Interviewer: The target is a PRC-barrel domain-containing protein from a Chloroflexota bacterium: MRPESAHLNEKIMVNGRIHLPSHQPASVEVQRGMKIVVTDGKEVGFVGGVVVNSHSDEVTCILLCHLPVTAVYRLIPIHLIARVEAETIYLNMQFDDLETLAAHSPI

The starting binder is this nanobody: QVKLEESGGGLVQAGRSLRLSCAASEHFSSLFLIGWFRQAPGKERESVAVIVIRNGWTSYADSVKGRFTISRDNAKKTLYLQMNSLKPEDTAVYYCAAEYDDFSLAWSWGQGTQVTVSS

The predicted pose of the binder on its target:
């Protein structure tokens, strides 16, 4: 099934710029394949894509392709991103909280 | 849709090695990731090893790290899984699977190849 978010005002892109108010620089590019780590430094997966609001062209979420890799992605709202350095995205989440994220599954 | 065909499975003694191959119907440049998954009887399918095409990044399940190696030959459009130091718990049907780099989120799956590891 197409994800519920795909039919609305959202589209999925290979990359996009995100705005992190407390980050320096505040505007940072996110690309598919970047590493994602949680608060204790554990690598949990990589960026599967970004979700863009079609009206504003703003990135609202990134898609987590978690380890071990499955065909199911998790949506990470931008406010849960602490910082982006090099090819790594650092989350304000603990590993055990990942299962609470909304899922995005292919049909 | 990319077509994927696995080969190289069979019966092998514990401690020995096998190499699986996956032939793809098109060049890997159109893919976001390609990898190996496995499903043992009565268990859920799990990822074994994957390659992220953009940057060559590899990821392995903890249970196979140090024993399995994923690789590819772009010219032959073939993905490989070198499985060393096989254990009975590696017994499963192994699938090649890929996701396109076009955000359809469509996965293509092979038919699978049986690997059976005996004591």
């Amino acid at each position: 099934m197409r994800p519920e978010s795909a039919h609305l005002n959202e589209k999925i892109m290979v990359n996009g710029r995100i705005h992190l108010p407390s980050h320096q620089p505040a505007s940072v590019e996110v690309q598919r394949g970047m590493k994602i780590v949680v608060t204790d430094g554990k690598e949990v997966g990589f960026v599967g894509g970004v979700v863009v609001n079609s009206h504003s062209d703003e990135v609202t979420c990134i898609l987590l392709c978690h380890l071990p890799v499955t065909a199911v992605y998790r949506l990470i709202p931008i406010h849960l991103i602490a910082r982006v350095e090099a090819e790594t995205i650092y989350l304000n989440m603990q590993f055990d909280d990942l299962e609470t994220l909304a899922a995005h599954s292919p049909i | 849709q990319v077509k994927l065909e696995e080969s190289g499975g069979g019966l092998v003694q514990a401690g020995r090695s096998l190499r699986l191959s996956c032939a793809a119907s098109e060049h890997f440049s159109s893919l976001f990731l390609i990898g190996w998954f496995r499903q043992a009887p009565g268990k859920e399918r799990e990822s074994v090893a994957v390659i992220v095409i953009r940057n060559g990044w590899t990821s392995y399940a903890d249970s196979v790290k140090g024993r399995f190696t994923i690789s590819r030959d772009n010219a032959k459009k073939t993905l490989y899984l070198q499985m060393n130091s096989l254990k009975p718990e590696d017994t499963a049907v192994y699938y090649c699977a890929a996701e396109y780099d076009d955000f359809s989120l469509a996965w293509s799956w092979g038919q699978g190849t049986q690997v059976t590891v005996s004591s």

Where do they meet?

Designer: The structures, and every verdict on whether binding rises, falls or holds, are computed rather than measured. Numbering runs sequentially along each chain, without an antibody scheme.

In CDR1, Phe32 lies against target Arg32, Gly33 and Phe46. Binder Leu33 and Val52 also touch Phe46, while binder Phe37, Ser47 and Val50 gather around target Val69. In CDR2, Arg54 pairs with target Glu87. In CDR3, Glu99 and Asp101 form salt bridges with target Arg32, Phe103 rests on target Met13 and Val14, and Leu105 meets target Ile12, Tyr73 and Pro106.

Interviewer: What does p.Phe32Tyr + p.Phe103Tyr do to the binder?

Designer: It is predicted to weaken binding relative to the start. Each ring gains a hydroxyl, which may be costly to bury against the target, but the mutant has no reliable pose to confirm that.

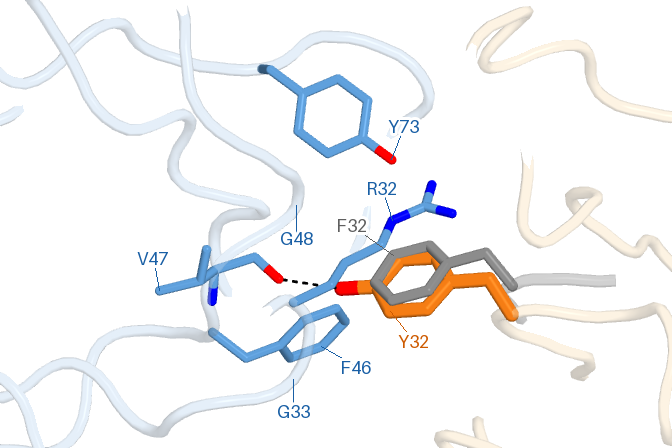
Binder p.Phe32Tyr near target Arg32, Gly33 and Phe46, with the old side chain gray, the new one orange and target residues blue. Dashes in these pictures mark polar contacts in a single prediction; some don't hold up in repeat predictions, and the text doesn't count them.

Interviewer: And p.Phe32Ile + p.Val50Ile?

Designer: That is expected to hurt. A branched chain replaces the ring on target Phe46, and the side chain against target Val69 grows. The new contacts are too uncertain to blame either substitution.

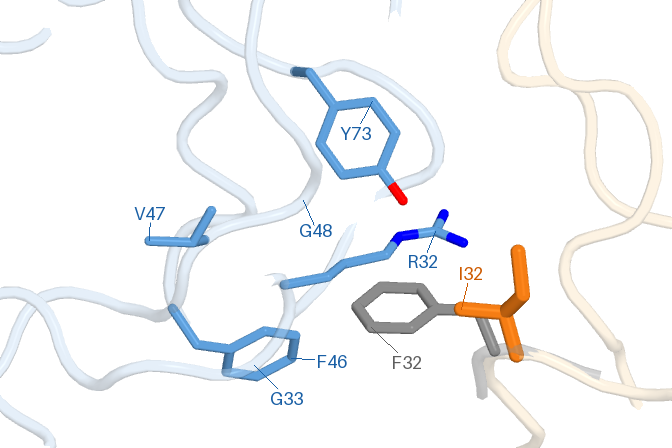
Binder p.Phe32Ile, laid onto the earlier pose, near target Arg32 and Phe46.

Interviewer: What about p.Phe32Val + p.Val52Ala?

Designer: The pair is computed to be unfavorable. Both original residues touch target Phe46, so shrinking them together may leave its ring poorly covered. That is an inference, since no dependable placement emerges.

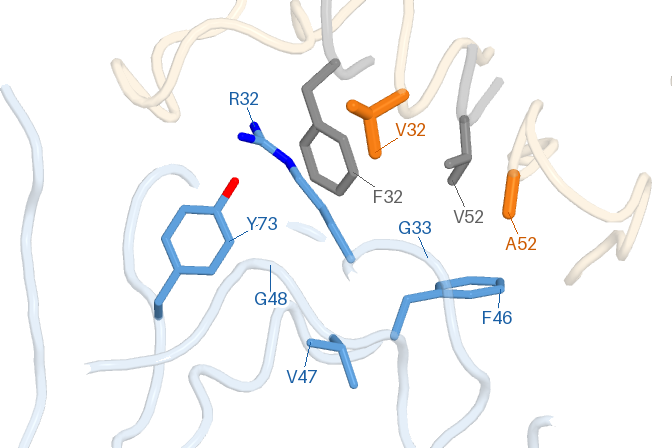
Binder p.Phe32Val + p.Val52Ala near target Gly33 and Phe46.

Interviewer: How does p.Phe32Leu + p.Phe103Arg fare?

Designer: This mutant is expected to be a weaker binder. It removes both rings and puts a charge where the start touches nonpolar target Met13 and Val14. That could be a mismatch, though how it docks is unclear.

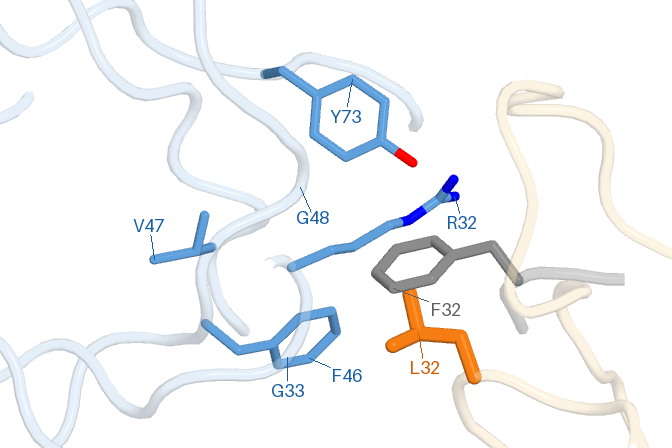
Binder p.Phe32Leu beside target Arg32, Gly33 and Phe46.

Interviewer: And p.Leu33Lys + p.Asp101Asn?

Designer: It is predicted to be damaging. Lysine brings charge to a hydrophobic contact with target Phe46, and asparagine cannot keep the salt bridge to target Arg32. Without a trustworthy pose, the cause stays open.

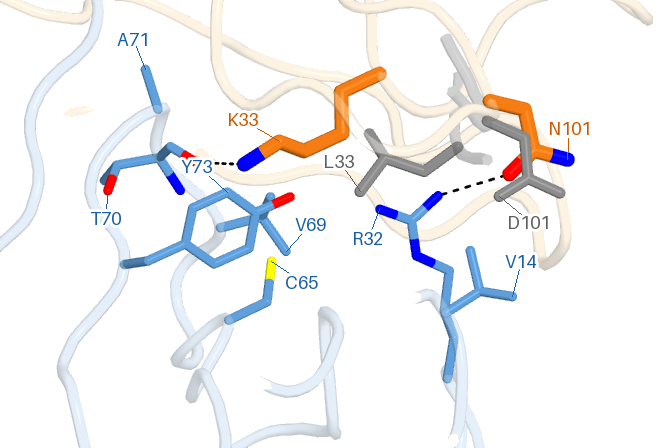
Binder p.Leu33Lys + p.Asp101Asn near target Arg32, Cys65 and Tyr73.

Interviewer: What happens with p.Leu33Phe + p.Asp102Leu?

Designer: It is predicted to be tolerated, without gain, so the start remains the current lead. Binder Phe33 keeps target Phe46 and adds Cys65. Leu102 leans on target Val14 and Arg32, where aspartate only grazes Arg32. However, binder Asp101 loses its salt bridge and Phe103 leaves target Met13 and Val14, so gains and losses may cancel.

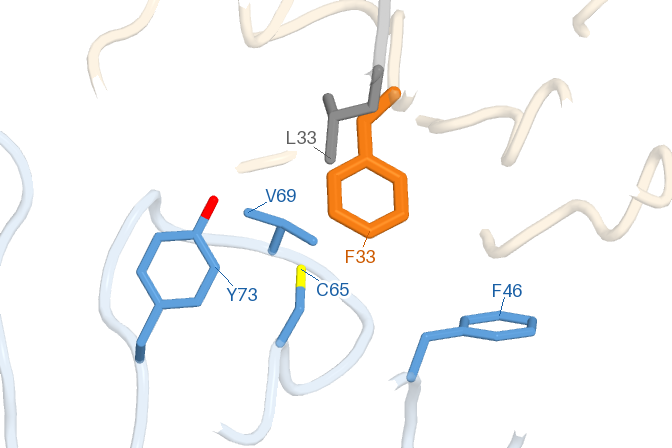
Binder p.Leu33Phe near target Phe46 and Cys65.

Interviewer: And p.Trp57Arg + p.Phe103Gly + p.Ala106Gly?

Designer: The set is computed to be about neutral and is not kept. Binder position 57 trades packing on target Lys35 for a salt bridge with target Glu43, while both glycines merely brush the surface. The binder's Phe103 ring appears dispensable, at least in this combination.

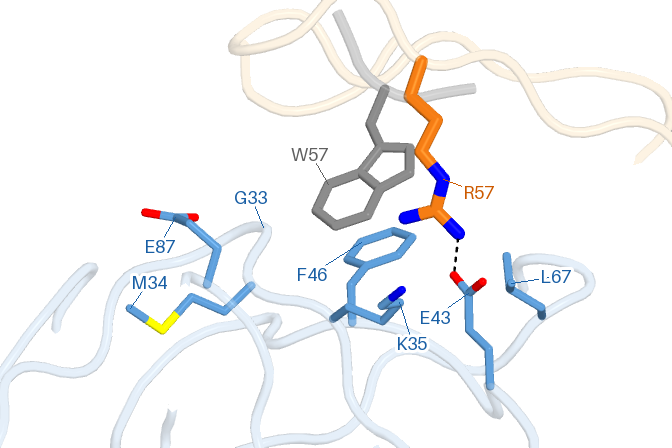
Binder p.Trp57Arg near target Lys35 and Glu43.

Interviewer: What of p.Phe32Leu + p.Asn55Asp?

Designer: That is expected to hurt. The ring against target Arg32 and Phe46 goes, and a charge appears where binder Asn55 skims target Gly33. The mutant cannot be placed with confidence, so contacts offer no explanation.

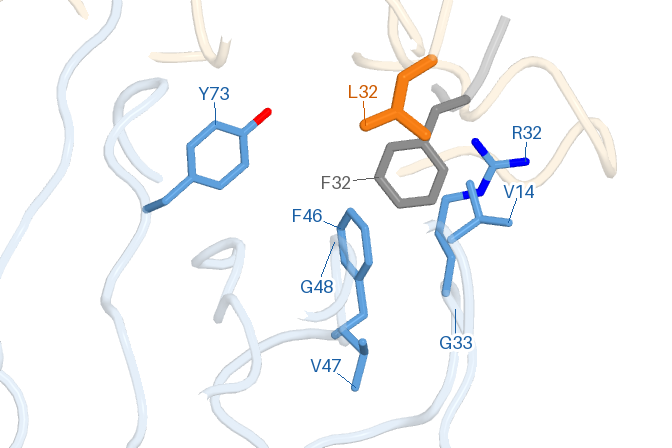
Binder p.Phe32Leu near target Arg32, Phe46 and Gly48.

Interviewer: How about p.Asp101Met + p.Ser104Phe?

Designer: This is predicted to strengthen binding greatly, and it becomes the current lead. Binder Ser104 has no stable contact, whereas Phe104 reaches target Ile12, Arg32 and Tyr73. Met101 gives up the salt bridge to target Arg32 but lies along that residue and hydrogen-bonds to it through the backbone.

The pose shifts, and binder Phe103 exchanges target Met13 and Val14 for a backbone hydrogen bond to Arg32. Added nonpolar burial plausibly outweighs the lost charge pair, though neither substitution can be credited alone.

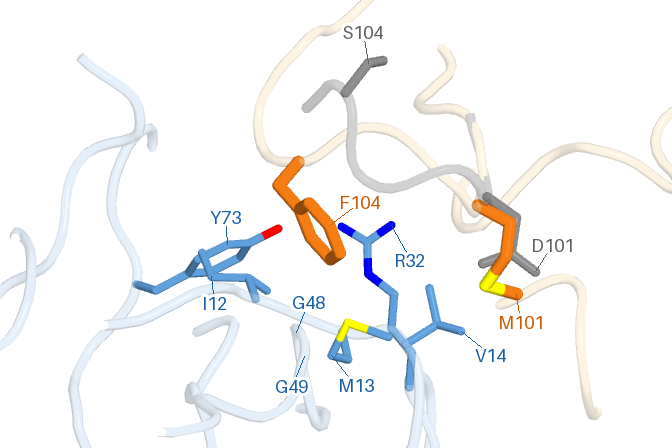
Binder p.Asp101Met + p.Ser104Phe near target Ile12, Arg32 and Tyr73, with the old binder laid onto the new pose.

Interviewer: From that lead, what does p.Leu33Pro + p.Arg54Tyr + p.Ser59Leu do?

Designer: It is computed to be unfavorable. Tyr54 still touches target Gln31 and Glu87, but the hydrogen bond to Gln31 goes and the Glu87 salt bridge becomes a hydrogen bond. Pro33 has no lasting contact and may distort CDR1. Leu59 adds target Phe46, apparently without making up the difference.

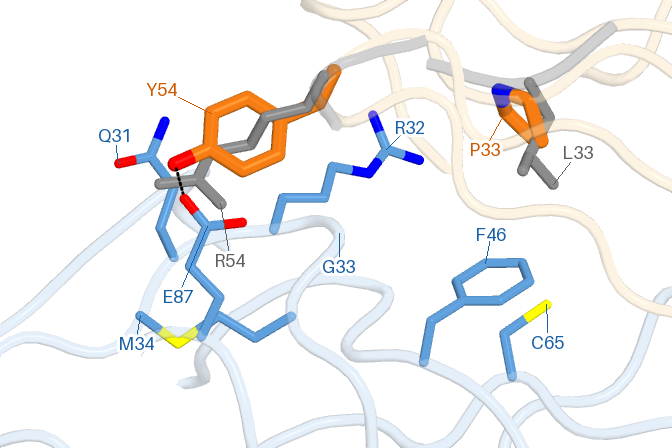
Binder p.Leu33Pro + p.Arg54Tyr near target Gln31, Phe46 and Glu87.

Interviewer: And p.Trp57Gln + p.Leu105Thr?

Designer: The mutant is expected to be a weaker binder. In the current lead, Trp57 spans target Met34, Lys35, Phe46 and Glu87, and Leu105 covers target Ala71, Val72, Tyr73 and Pro106. Their smaller, polar replacements hardly engage the target, so lost packing is a likely cause.

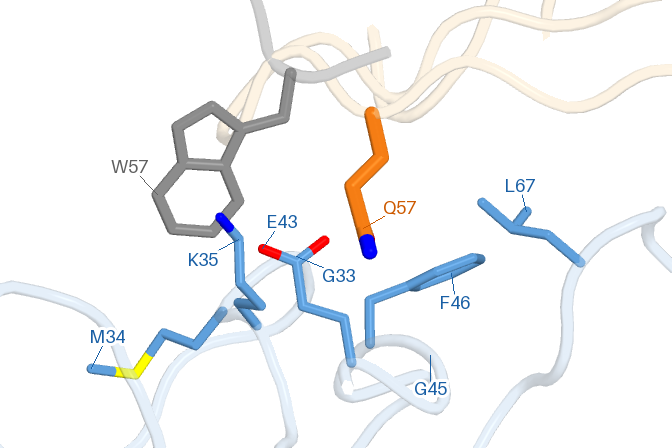
Binder p.Trp57Gln near target Met34, Lys35 and Glu43.

Interviewer: What about p.Phe32Val + p.Trp57Thr + p.Glu99Gln?

Designer: Together they are predicted to be advantageous, and all three join the current lead. Thr57 trades tryptophan's broad packing for a hydrogen bond and contact with target Glu43. Gln99 hydrogen-bonds to target Arg32, giving up the salt bridge and a bond to target Tyr73.

The pose moves again, bringing binder Val32 and Leu33 onto target Phe46, and binder Val52 onto target Leu67. Val32 also occurs in the unfavorable mutant with Ala52, so its worth may depend on its neighbors.

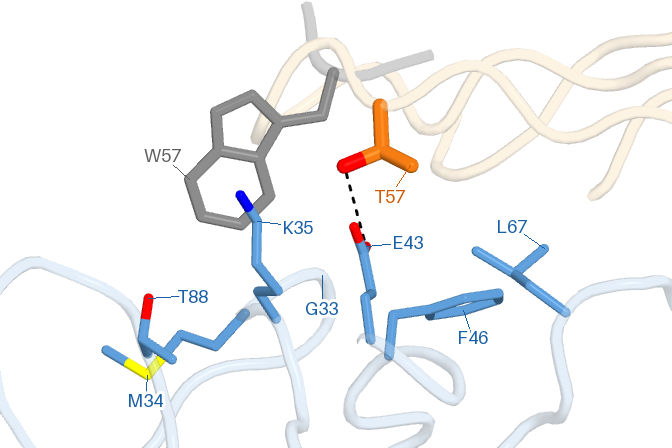
Binder p.Trp57Thr near target Lys35, Glu43 and Phe46.

Interviewer: And p.Met101Gln + p.Phe103Met?

Designer: That is expected to help, and both are carried forward. Gln101 lies against target Arg32 as methionine does, but adds hydrogen bonds involving its own backbone and the arginine's. Met103 also bonds to Arg32 through its backbone, where Phe103 has no persistent contact. A fuller network around that arginine may explain the gain.

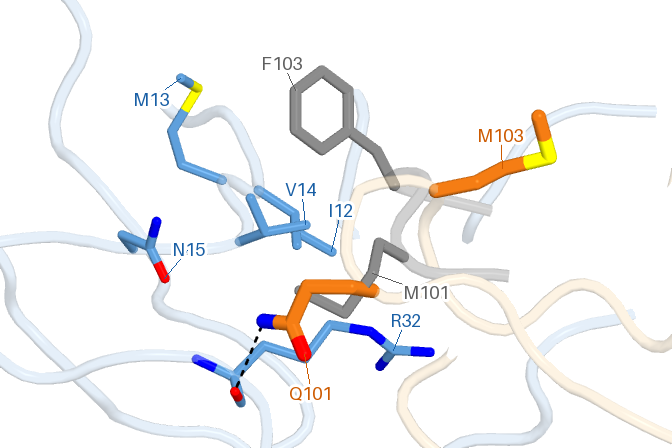
Binder p.Met101Gln + p.Phe103Met near target Val14 and Arg32.

Interviewer: How does p.Thr57Ala + p.Leu105Ile compare?

Designer: It is predicted to weaken binding sharply. Alanine lacks the hydroxyl that bonds to target Glu43, while Ile105 retains target Tyr73 and Pro106. The lost bond is the visible suspect, but isoleucine's different branching could also matter.

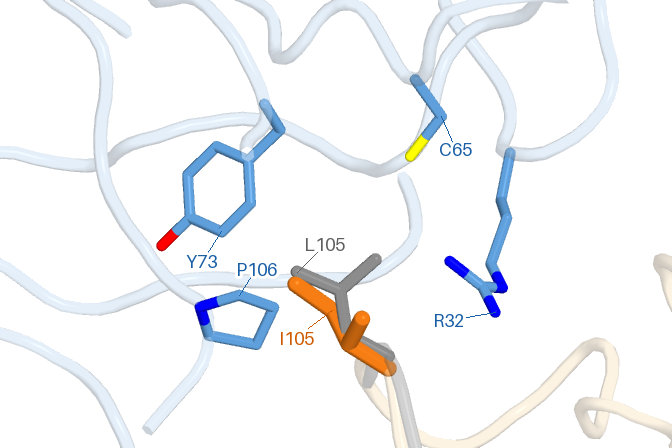
Binder p.Leu105Ile near target Tyr73 and Pro106.

Interviewer: And p.Val32Leu + p.Phe104Leu?

Designer: This pair is computed to be unfavorable. Leu32 keeps valine's partners, target Arg32 and Phe46. Leu104 holds target Ile12 but swaps Leu63 and Tyr73 for Met13 and Val14, suggesting that a ring fits that hydrophobic patch better.

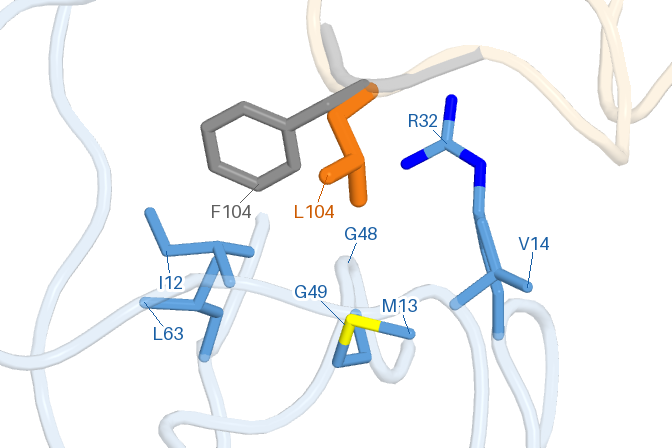
Binder p.Phe104Leu near target Ile12, Val14 and Leu63.

Interviewer: What does p.Val50Met + p.Tyr100Val do?

Designer: It is expected to hurt. Met50 still meets target Val69, but binder Phe37 loses it. Val100 lacks tyrosine's backbone bond to target Arg32, and binder Gln99 and Gln101 also lose hydrogen bonding there. Either substitution may be displacing its neighbors.

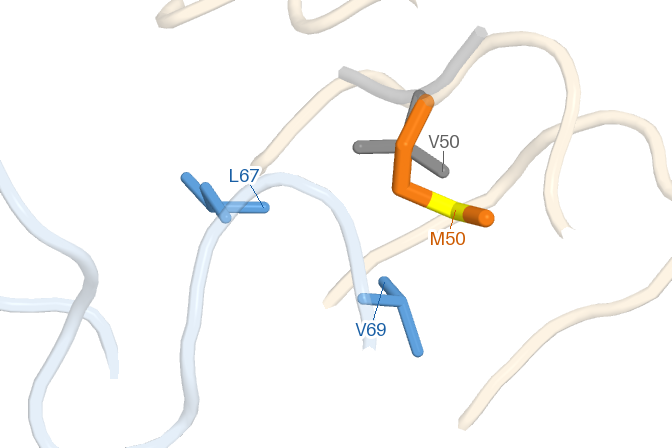
Binder p.Val50Met near target Leu67 and Val69.

Interviewer: And p.Leu33Phe + p.Phe104Ile?

Designer: That is predicted to be severely damaging. It enlarges the residue on target Phe46 and removes the ring on target Ile12, Leu63 and Tyr73. Phe33 is tolerated in an earlier background, which casts suspicion on Ile104, but no credible pose settles it.

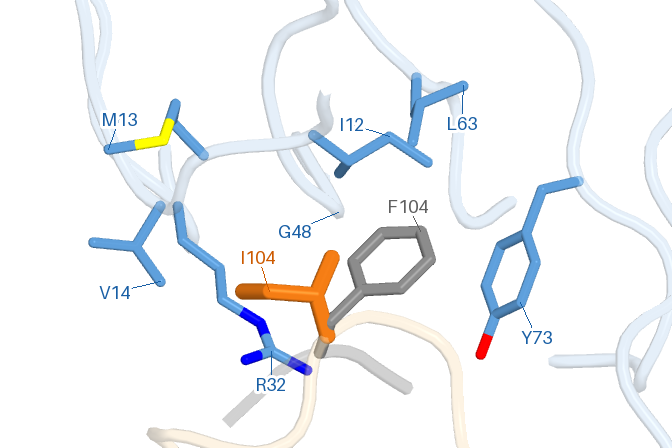
Binder p.Phe104Ile near target Ile12, Leu63 and Tyr73.

Interviewer: What about p.Val52Thr + p.Arg54Ile + p.Asn55Ile?

Designer: This mutant is expected to be a much weaker binder. In the current lead, Arg54 bonds to target Gln31 and Glu87, and Asn55 to the backbone of target Gly33. Isoleucine side chains can do neither, and Thr52 adds polarity where valine meets target Phe46 and Leu67. Mismatched chemistry is plausible, although the docking is unresolved.

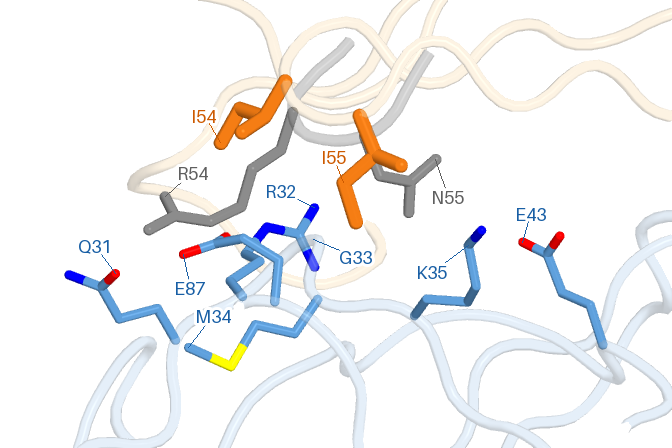
Binder p.Arg54Ile + p.Asn55Ile, laid onto the earlier pose, near target Gln31, Gly33 and Glu87.

Interviewer: Which design comes out best overall?

Designer: The one carrying p.Phe32Val + p.Trp57Thr + p.Glu99Gln + p.Asp101Gln + p.Phe103Met + p.Ser104Phe. It is expected to be a far stronger binder than the start, and its interface is modelled with confidence.

Its sequence is: QVKLEESGGGLVQAGRSLRLSCAASEHFSSLVLIGWFRQAPGKERESVAVIVIRNGTTSYADSVKGRFTISRDNAKKTLYLQMNSLKPEDTAVYYCAAQYQDMFLAWSWGQGTQVTVSS

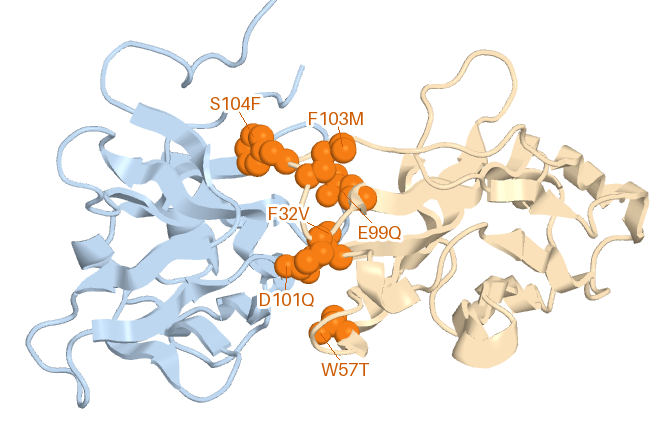
The whole final complex, with the target pale blue, the binder pale orange and side chains that differ from the start as orange spheres.

Interviewer: So what does this target want from a binder?

Designer: The predictions favor a CDR3 that surrounds target Arg32 with hydrogen bonds, using glutamines at 99 and 101 and the backbone at 100, 101 and 103. Salt bridges there appear unnecessary. Alongside, they favor phenylalanine at 104 against target Ile12, Leu63 and Tyr73, and leucine at 105 against target Tyr73 and Pro106.

Target Phe46, Leu67 and Val69 suit nonpolar cover from binder Val32, Leu33, Phe37, Val50 and Val52. The polar edge suits specific partners: binder Arg54 for target Gln31 and Glu87, Asn55 for the target Gly33 backbone, and Thr57 for target Glu43.

The predictions argue against aliphatic replacements at binder position 104, stripping those polar groups from CDR2, or shrinking positions 32 and 52 together. Because every mutant combines substitutions, these preferences are best supported in combination.